# Edits to a helical minibinder against nitrogen regulatory protein P-II

The target was the bacterial nitrogen regulatory protein P-II.

Target sequence: MKKIEAIIKPFKLDDVREALGELGVNGMTVTEVKGFGRQKGHTELYRGAEYMVDFLPKVKVEVVVADEQVDACVESILEVAKTGKIGDGKIFVSDVAKAIRIRTGEVDDEAL

Starting binder sequence: HRATRAELRAERRKLIAEARQATRYFRRRLREALAAGHGEGSPEYQHVLRNFRLNMAEIARENAEVLRQLAQ

The predicted pose of the binder on its target:
């Protein structure tokens, strides 16, 4: 089992959810996060209001999938989330030693 | 490798589409906050509004960079 963590632009979330749903990936966790990357903080002036821009809002999507699904999931996330610009985010893939469904006690692939 | 004028125009069209996509997403999030009982003055609503402004400002910055390159 692998955990996929995708840090993406917030407005790409619906496309990622749909793409993973088409692959049969049903369980996901979404967290609002802030990223400080190559976009340096700066002050913006817009319609007479000032903004301090240090960290850009992102969303983190977490899913746990079977090993054979990892490449398809990663490719689908890349396809819908990529804009070609700095700040598109990152995907991390890590090992999951054990998964347990709280309601039933089902383990590993049965818990997904 | 330096982008062609055709590539820059295509990038501008893509940024316009992204601005529209971001607007639809954040307007939906604002409506969801209201439906959950979070009025416009609430921290929850203001959080979404701030995120909206930040994302739109970033897209606008990217568009300004493309326009600058087209002027060269």
């Amino acid at each position: 089992m692998k955990k996929i963590e995708a840090i993406i632009k917030p407005f790409k979330l619906d496309d990622v959810r749909e793409a993973l749903g088409e692959l049969g990936v049903n369980g996901m966790t979404v967290t609002e996060v802030k990223g400080f990357g190559r976009q340096k903080g700066h002050t913006e002036l817009y319609r007479g209001a000032e903004y301090m821009v240090d960290f850009l809002p992102k969303v983190k999507v977490e899913v746990v999938v079977a090993d054979e699904q990892v490449d398809a999931c990663v490719e689908s996330i890349l396809e819908v989330a990529k804009t070609g610009k700095i700040g598109d985010g990152k995907i991390f893939v890590s090992d999951v030693a054990k998964a347990i469904r709280i309601r039933t006690g089902e383990v590993d692939d049965e818990a997904l | 490798h330096r982008a062609t004028r055709a590539e820059l125009r295509a990038e501008r069209r893509k940024l316009i589409a992204e601005a529209r996509q971001a607007t639809r997403y954040f307007r939906r999030r604002l409506r969801e906050a209201l439906a959950a009982g979070h009025g416009e003055g609430s921290p929850e609503y203001q959080h979404v509004l701030r995120n909206f402004r930040l994302n739109m400002a970033e897209i606008a910055r990217e568009n300004a960079e493309v326009l600058r390159q087209l002027a060269q």

All structures and binding outcomes below were predicted by a model, and none was measured.

## 1. Y25W

Tyr25, on the binder's first helix, packed against target Pro10 and Phe11. With tryptophan in its place, the design was about as likely to bind, by the model, and the starting design remained the parent sequence.

Trp25 kept that packing, reached target Leu13 and formed a hydrogen bond to target Asp14. Elsewhere, binder Glu18 gained a salt bridge to target Lys9, while binder Arg61 lost its hydrogen bond to target His42. Either aromatic ring appeared adequate to cover this nonpolar patch.

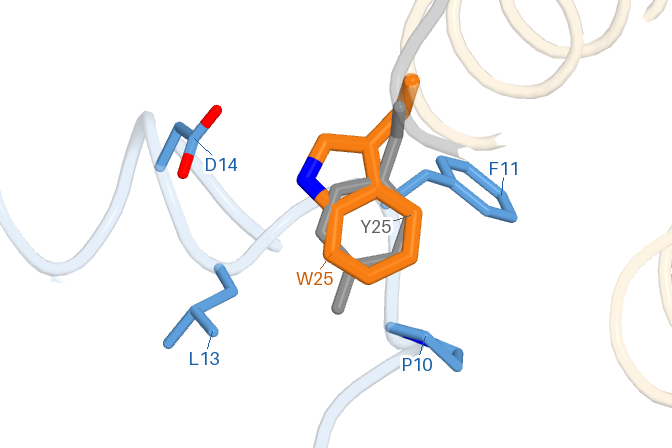
Y25W, with the old side chain in gray, the new one in orange, and target Pro10, Phe11, Leu13 and Asp14 in blue. Only one of the repeated predictions is pictured each time, with dashes for its possible hydrogen bonds; the text follows the consensus of the predictions, so the two can differ.

## 2. Q21N

Binder Gln21, on helix 1, lay against target Phe11 and hydrogen-bonded to its backbone, as well as to target Lys12 and Asp15. Shortening it to asparagine made binding less likely in the model, and the edit was dropped.

The variant could not be placed reliably on the target. Asparagine has the same amide on a chain one carbon shorter, so it probably could not reach the same partners.

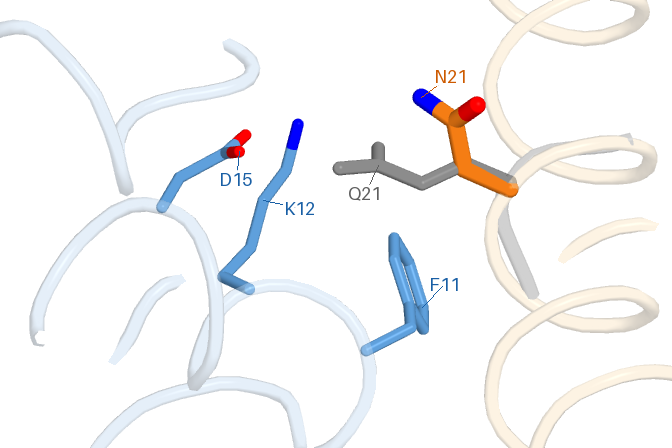
Q21N overlaid on the parent's pose, with target Phe11, Lys12 and Asp15.

## 3. N51F

On the binder's second helix, Asn51 rested against target Pro57. The model rated the phenylalanine variant less likely to bind, leaving the parent sequence unchanged.

No dependable arrangement of the complex emerged. Aromatic rings often stack well on proline, but this site may have lacked room for one, or may have favored a polar group.

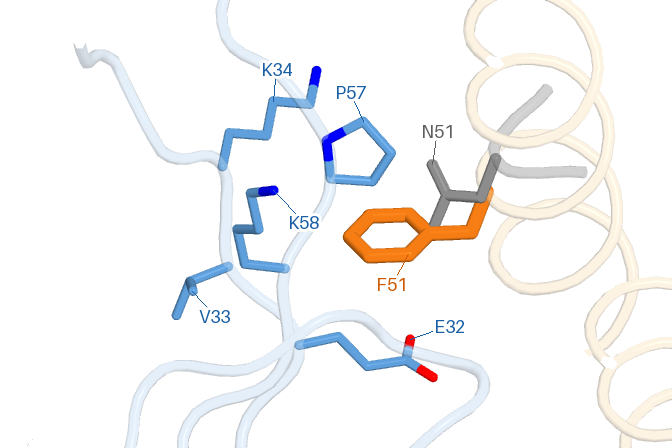
N51F with target Glu32, Val33, Lys34, Pro57 and Lys58.

## 4. K14N + A22W + L54V

On binder helix 1, Lys14 hydrogen-bonded to the backbone of target Thr83 and Ala22 touched target Phe11; on helix 2, Leu54 lay against target Pro57. Together, the three edits lowered the predicted likelihood of binding, and none was kept.

The binder's position became uncertain. Tryptophan could have crowded Phe11, and the shorter asparagine and valine could have fallen short of their partners, but these effects were not separable.

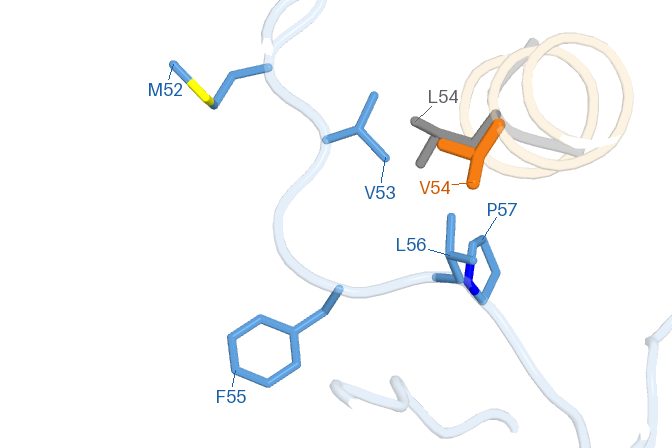
L54V overlaid on the parent's pose, with target Met52, Val53, Phe55, Leu56 and Pro57.

## 5. A22M

Binder Ala22, whose methyl group met target Phe11, was changed on its own to methionine. This variant was less likely to bind, by the model, and was set aside.

Its contacts could not be assigned with confidence. Although methionine is flexible and suits aromatic neighbors, the small alanine probably allowed helix 1 to approach Phe11 more closely.

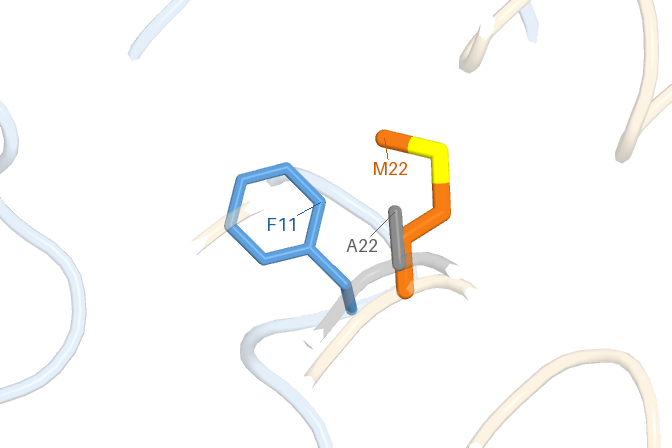
A22M beside target Phe11.

## 6. N55T

Asn55, on binder helix 2, packed against target Pro10. Replacing it with threonine made the design more likely to bind, according to the model, and this variant became the parent sequence.

Thr55 packed against target Phe11 instead. Binder Asn51 gained a hydrogen bond to target Lys34, and binder Arg61 lost its bond to target His42. Threonine's methyl group plausibly offered the phenyl ring a better nonpolar surface than the amide had.

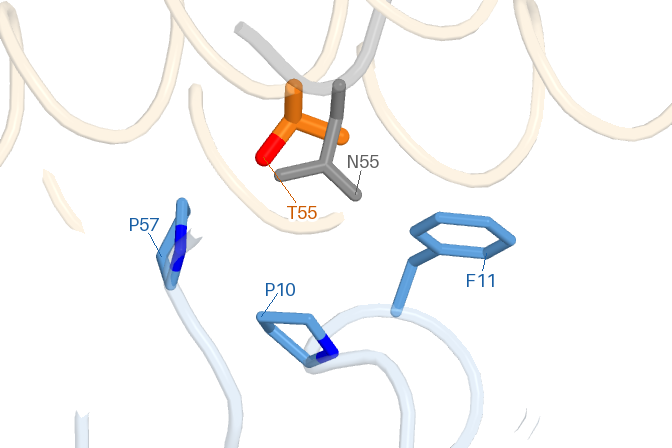
N55T with target Pro10, Phe11 and Pro57.

## 7. A22V

In the parent sequence carrying N55T, valine replaced binder Ala22, which still touched target Phe11. The model judged binding far less likely, so alanine stayed.

The prediction gave no trustworthy placement. As with methionine, extra bulk was the likely problem. Valine also branches next to the backbone, leaving it little freedom to avoid the ring, and it favors helices less than alanine does.

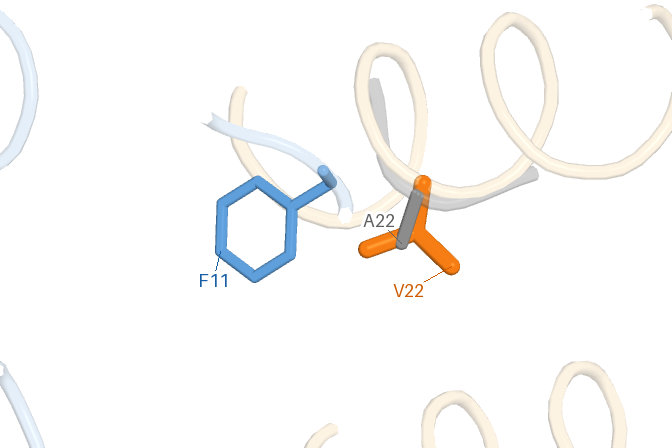
A22V beside target Phe11.

## 8. Q21D

Aspartate was substituted for binder Gln21, which had packed against target Phe11 and hydrogen-bonded to its backbone and to target Lys12 and Asp15. Predicted binding became less likely, and the edit was not retained.

Asp21 only grazed Phe11 and made none of those hydrogen bonds, although binder Glu11 gained packing against target Lys85. Aspartate is shorter and lacks the amide's hydrogen-bond donor, which probably explained the loss; repulsion from Asp15 may have added to it.

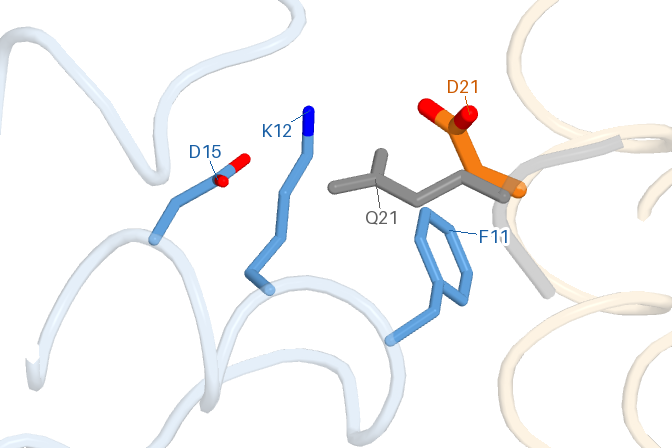
Q21D with target Phe11, Lys12 and Asp15.

## 9. R68Q

Arg68, near the end of binder helix 2, had no persistent contact with the target. Changing it to glutamine left the modelled likelihood of binding about the same, and the parent sequence kept arginine.

Gln68 likewise found no stable partner, suggesting that a positive charge here mattered little to the interface.

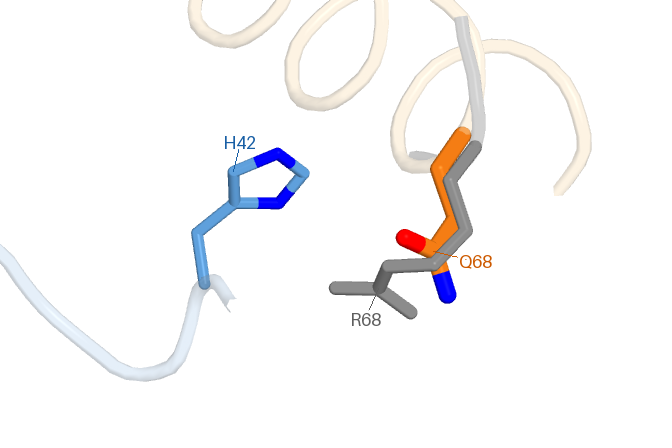
R68Q with target His42.

## 10. E11R + L15M + Y25N

All three edits fell on binder helix 1. Glu11 formed a salt bridge with target Lys85, Leu15 packed against the same lysine, and Tyr25 covered target Pro10 and Phe11. By the model, the combination was far less likely to bind, and it was discarded.

The binder had no well-defined position on the target. Arg11 may have repelled Lys85, and Asn25 lacked a ring to cover the nonpolar patch. Neither edit was tested alone, however, and a contribution from Met15 could not be excluded.

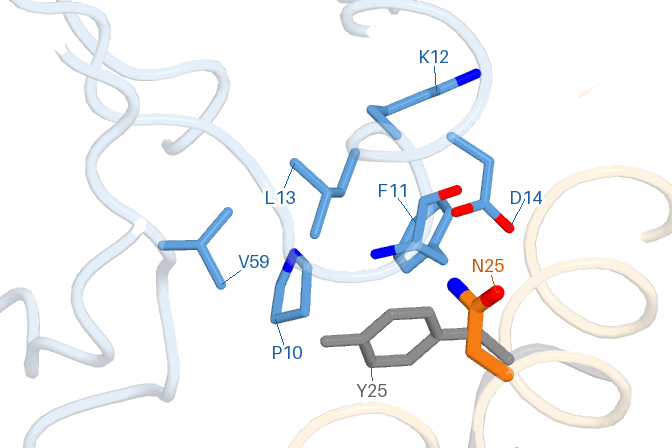
Y25N overlaid on the parent's pose, with target Pro10, Phe11, Lys12, Leu13, Asp14 and Val59.

## 11. Q21I

Binder Gln21, the hydrogen-bonding partner of target Lys12, Asp15 and the Phe11 backbone, was changed to isoleucine. The result was less likely to bind than the parent sequence, by the model, and glutamine was retained.

The complex was too uncertain for contacts to be read. Isoleucine's side chain cannot form hydrogen bonds. Taken with asparagine and aspartate, it suggested that this position needed both glutamine's length and its amide.

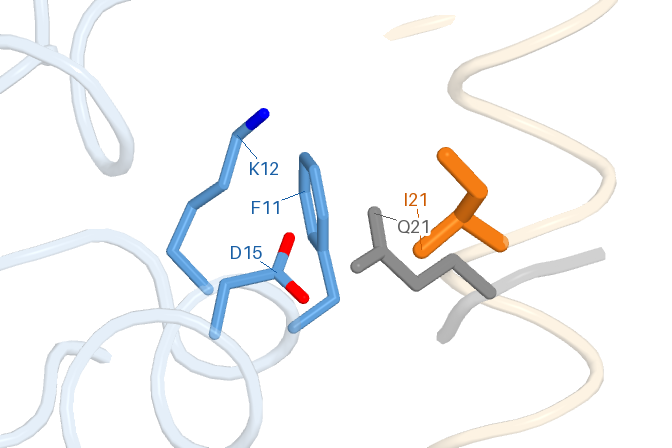
Q21I with target Phe11, Lys12 and Asp15.

## 12. L15I

Leu15, on binder helix 1, lay against target Lys85 and was exchanged for its isomer, isoleucine. The model found this variant more likely to bind, and L15I joined N55T in the parent sequence.

Ile15 packed against the same lysine, so the contacts did not explain the gain. The different branching may have fitted the lysine's hydrocarbon stem better.

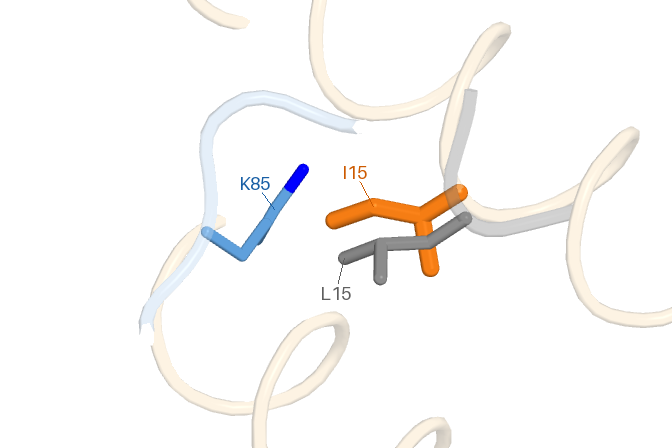
L15I beside target Lys85.

## 13. Y25W

Tryptophan again replaced binder Tyr25, which in the current parent sequence touched target Pro10, Phe11 and Leu13. The predicted likelihood of binding was essentially unchanged, and tyrosine remained.

Trp25 covered Pro10 and Phe11 but not Leu13, and the hydrogen bond to target Asp14 seen in variant 1 did not recur. Both rings covered Pro10 and Phe11 in both backgrounds, which was probably the contribution that mattered.

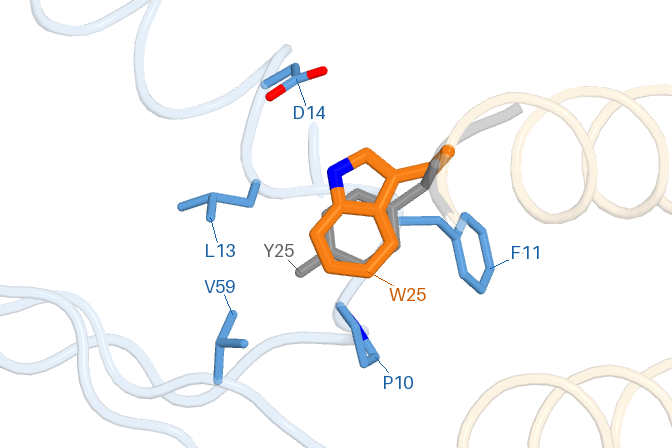
Y25W with target Pro10, Phe11, Leu13, Asp14 and Val59.

## 14. A3P + Y25W + A60L

Binder Ala3, in the N-terminal loop, and Ala60, on helix 2, made no lasting target contact, whereas Tyr25 packed against target Pro10, Phe11 and Leu13. With all three edited, binding was more likely in the model, and the set entered the parent sequence.

Pro3 and Leu60 still had no steady partners on the target, and Trp25 covered Pro10 and Phe11. Binder Glu58 gained a salt bridge to target Lys58, and binder Asn63 a hydrogen bond to target Lys85, while binder Ile15 lost its packing against that lysine.

Because Y25W alone had been neutral, the gain presumably involved one or both of the other edits, perhaps in concert with it. Proline might have stiffened the start of helix 1, or leucine might have adjusted how the helices sat together, but neither effect was isolated.

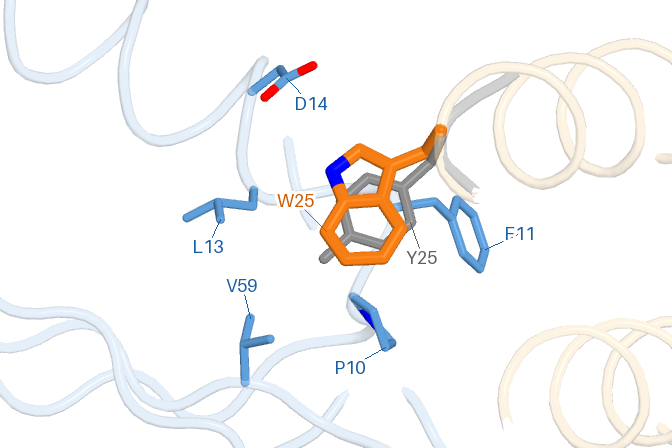
Y25W in variant 14, with target Pro10, Phe11, Leu13, Asp14 and Val59.

## 15. E62Q

Glu62, on binder helix 2, formed a salt bridge with target Lys9 and packed against target Lys85. Its neutral counterpart, glutamine, left the design less likely to bind, by the model, and was not adopted.

Gln62 only brushed target Lys85 and Ile86. The salt bridges from binder Arg50 to target Asp54 and from binder Glu58 to target Lys58 disappeared, as did the packing of binder Ile59 against target Phe11, though binder Ile15 regained contact with Lys85. The charge pair with Lys9 may therefore have helped seat much of helix 2.

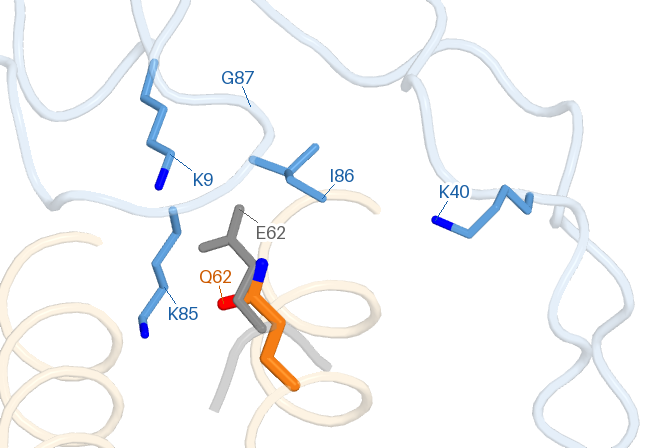
E62Q with target Lys9, Lys40, Lys85, Ile86 and Gly87.

## 16. E18H

Glu18, on binder helix 1, formed a salt bridge with target Lys9 and lay against target Phe11 and Thr83. The model considered the histidine variant less likely to bind, and the parent sequence stood.

His18 preserved the packing but lost the salt bridge. Since histidine is mostly uncharged at neutral pH, the missing negative charge was the likeliest cause.

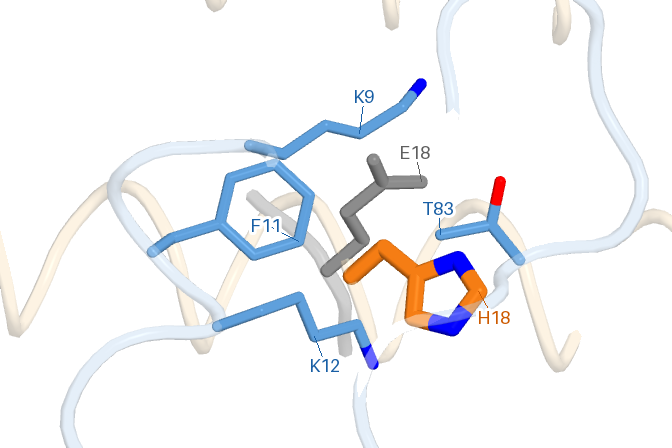
E18H with target Lys9, Phe11, Lys12 and Thr83.

## Final design

The best design was variant 14, which carried A3P + L15I + Y25W + N55T + A60L relative to the start. By the model, it was far more likely to bind than the starting design, and its interface was predicted with confidence.

Final binder sequence: HRPTRAELRAERRKIIAEARQATRWFRRRLREALAAGHGEGSPEYQHVLRNFRLTMAEILRENAEVLRQLAQ

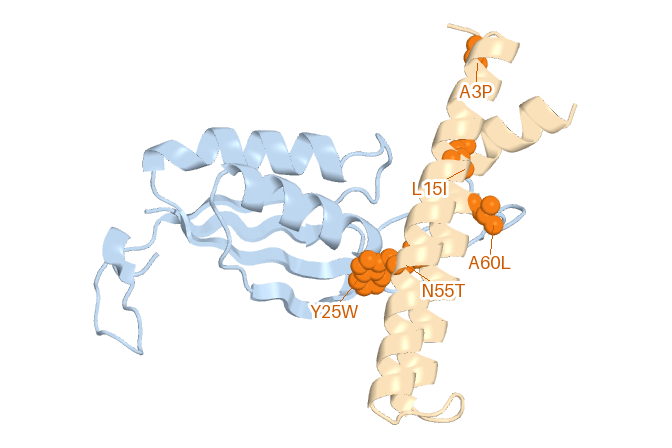
The final complex, with the target in pale blue, the binder in pale orange and side chains that differ from the start as orange spheres.

## What the predictions favored

The predictions favored a close, largely nonpolar fit around target Pro10 and Phe11. The binder supplied a small alanine at 22, tyrosine or tryptophan at 25 and threonine at 55, supported by Phe26 and Ile59. Binder Gln21 tied this patch to target Lys12 and Asp15, while binder Asn51 and Leu54 covered target Pro57.

Around that core, the model favored acidic binder residues opposite target lysines, most clearly Glu18 and Glu62 facing Lys9. Binder Glu11 and Glu58 paired with target Lys85 and Lys58, respectively, but were not tested individually. Isoleucine was preferred to leucine at binder position 15, for reasons the contacts left open.

The binder changes to avoid, by these predictions, were added bulk at 22, a shorter or nonpolar side chain at 21, phenylalanine at 51 and loss of the negative charge at 18 or 62.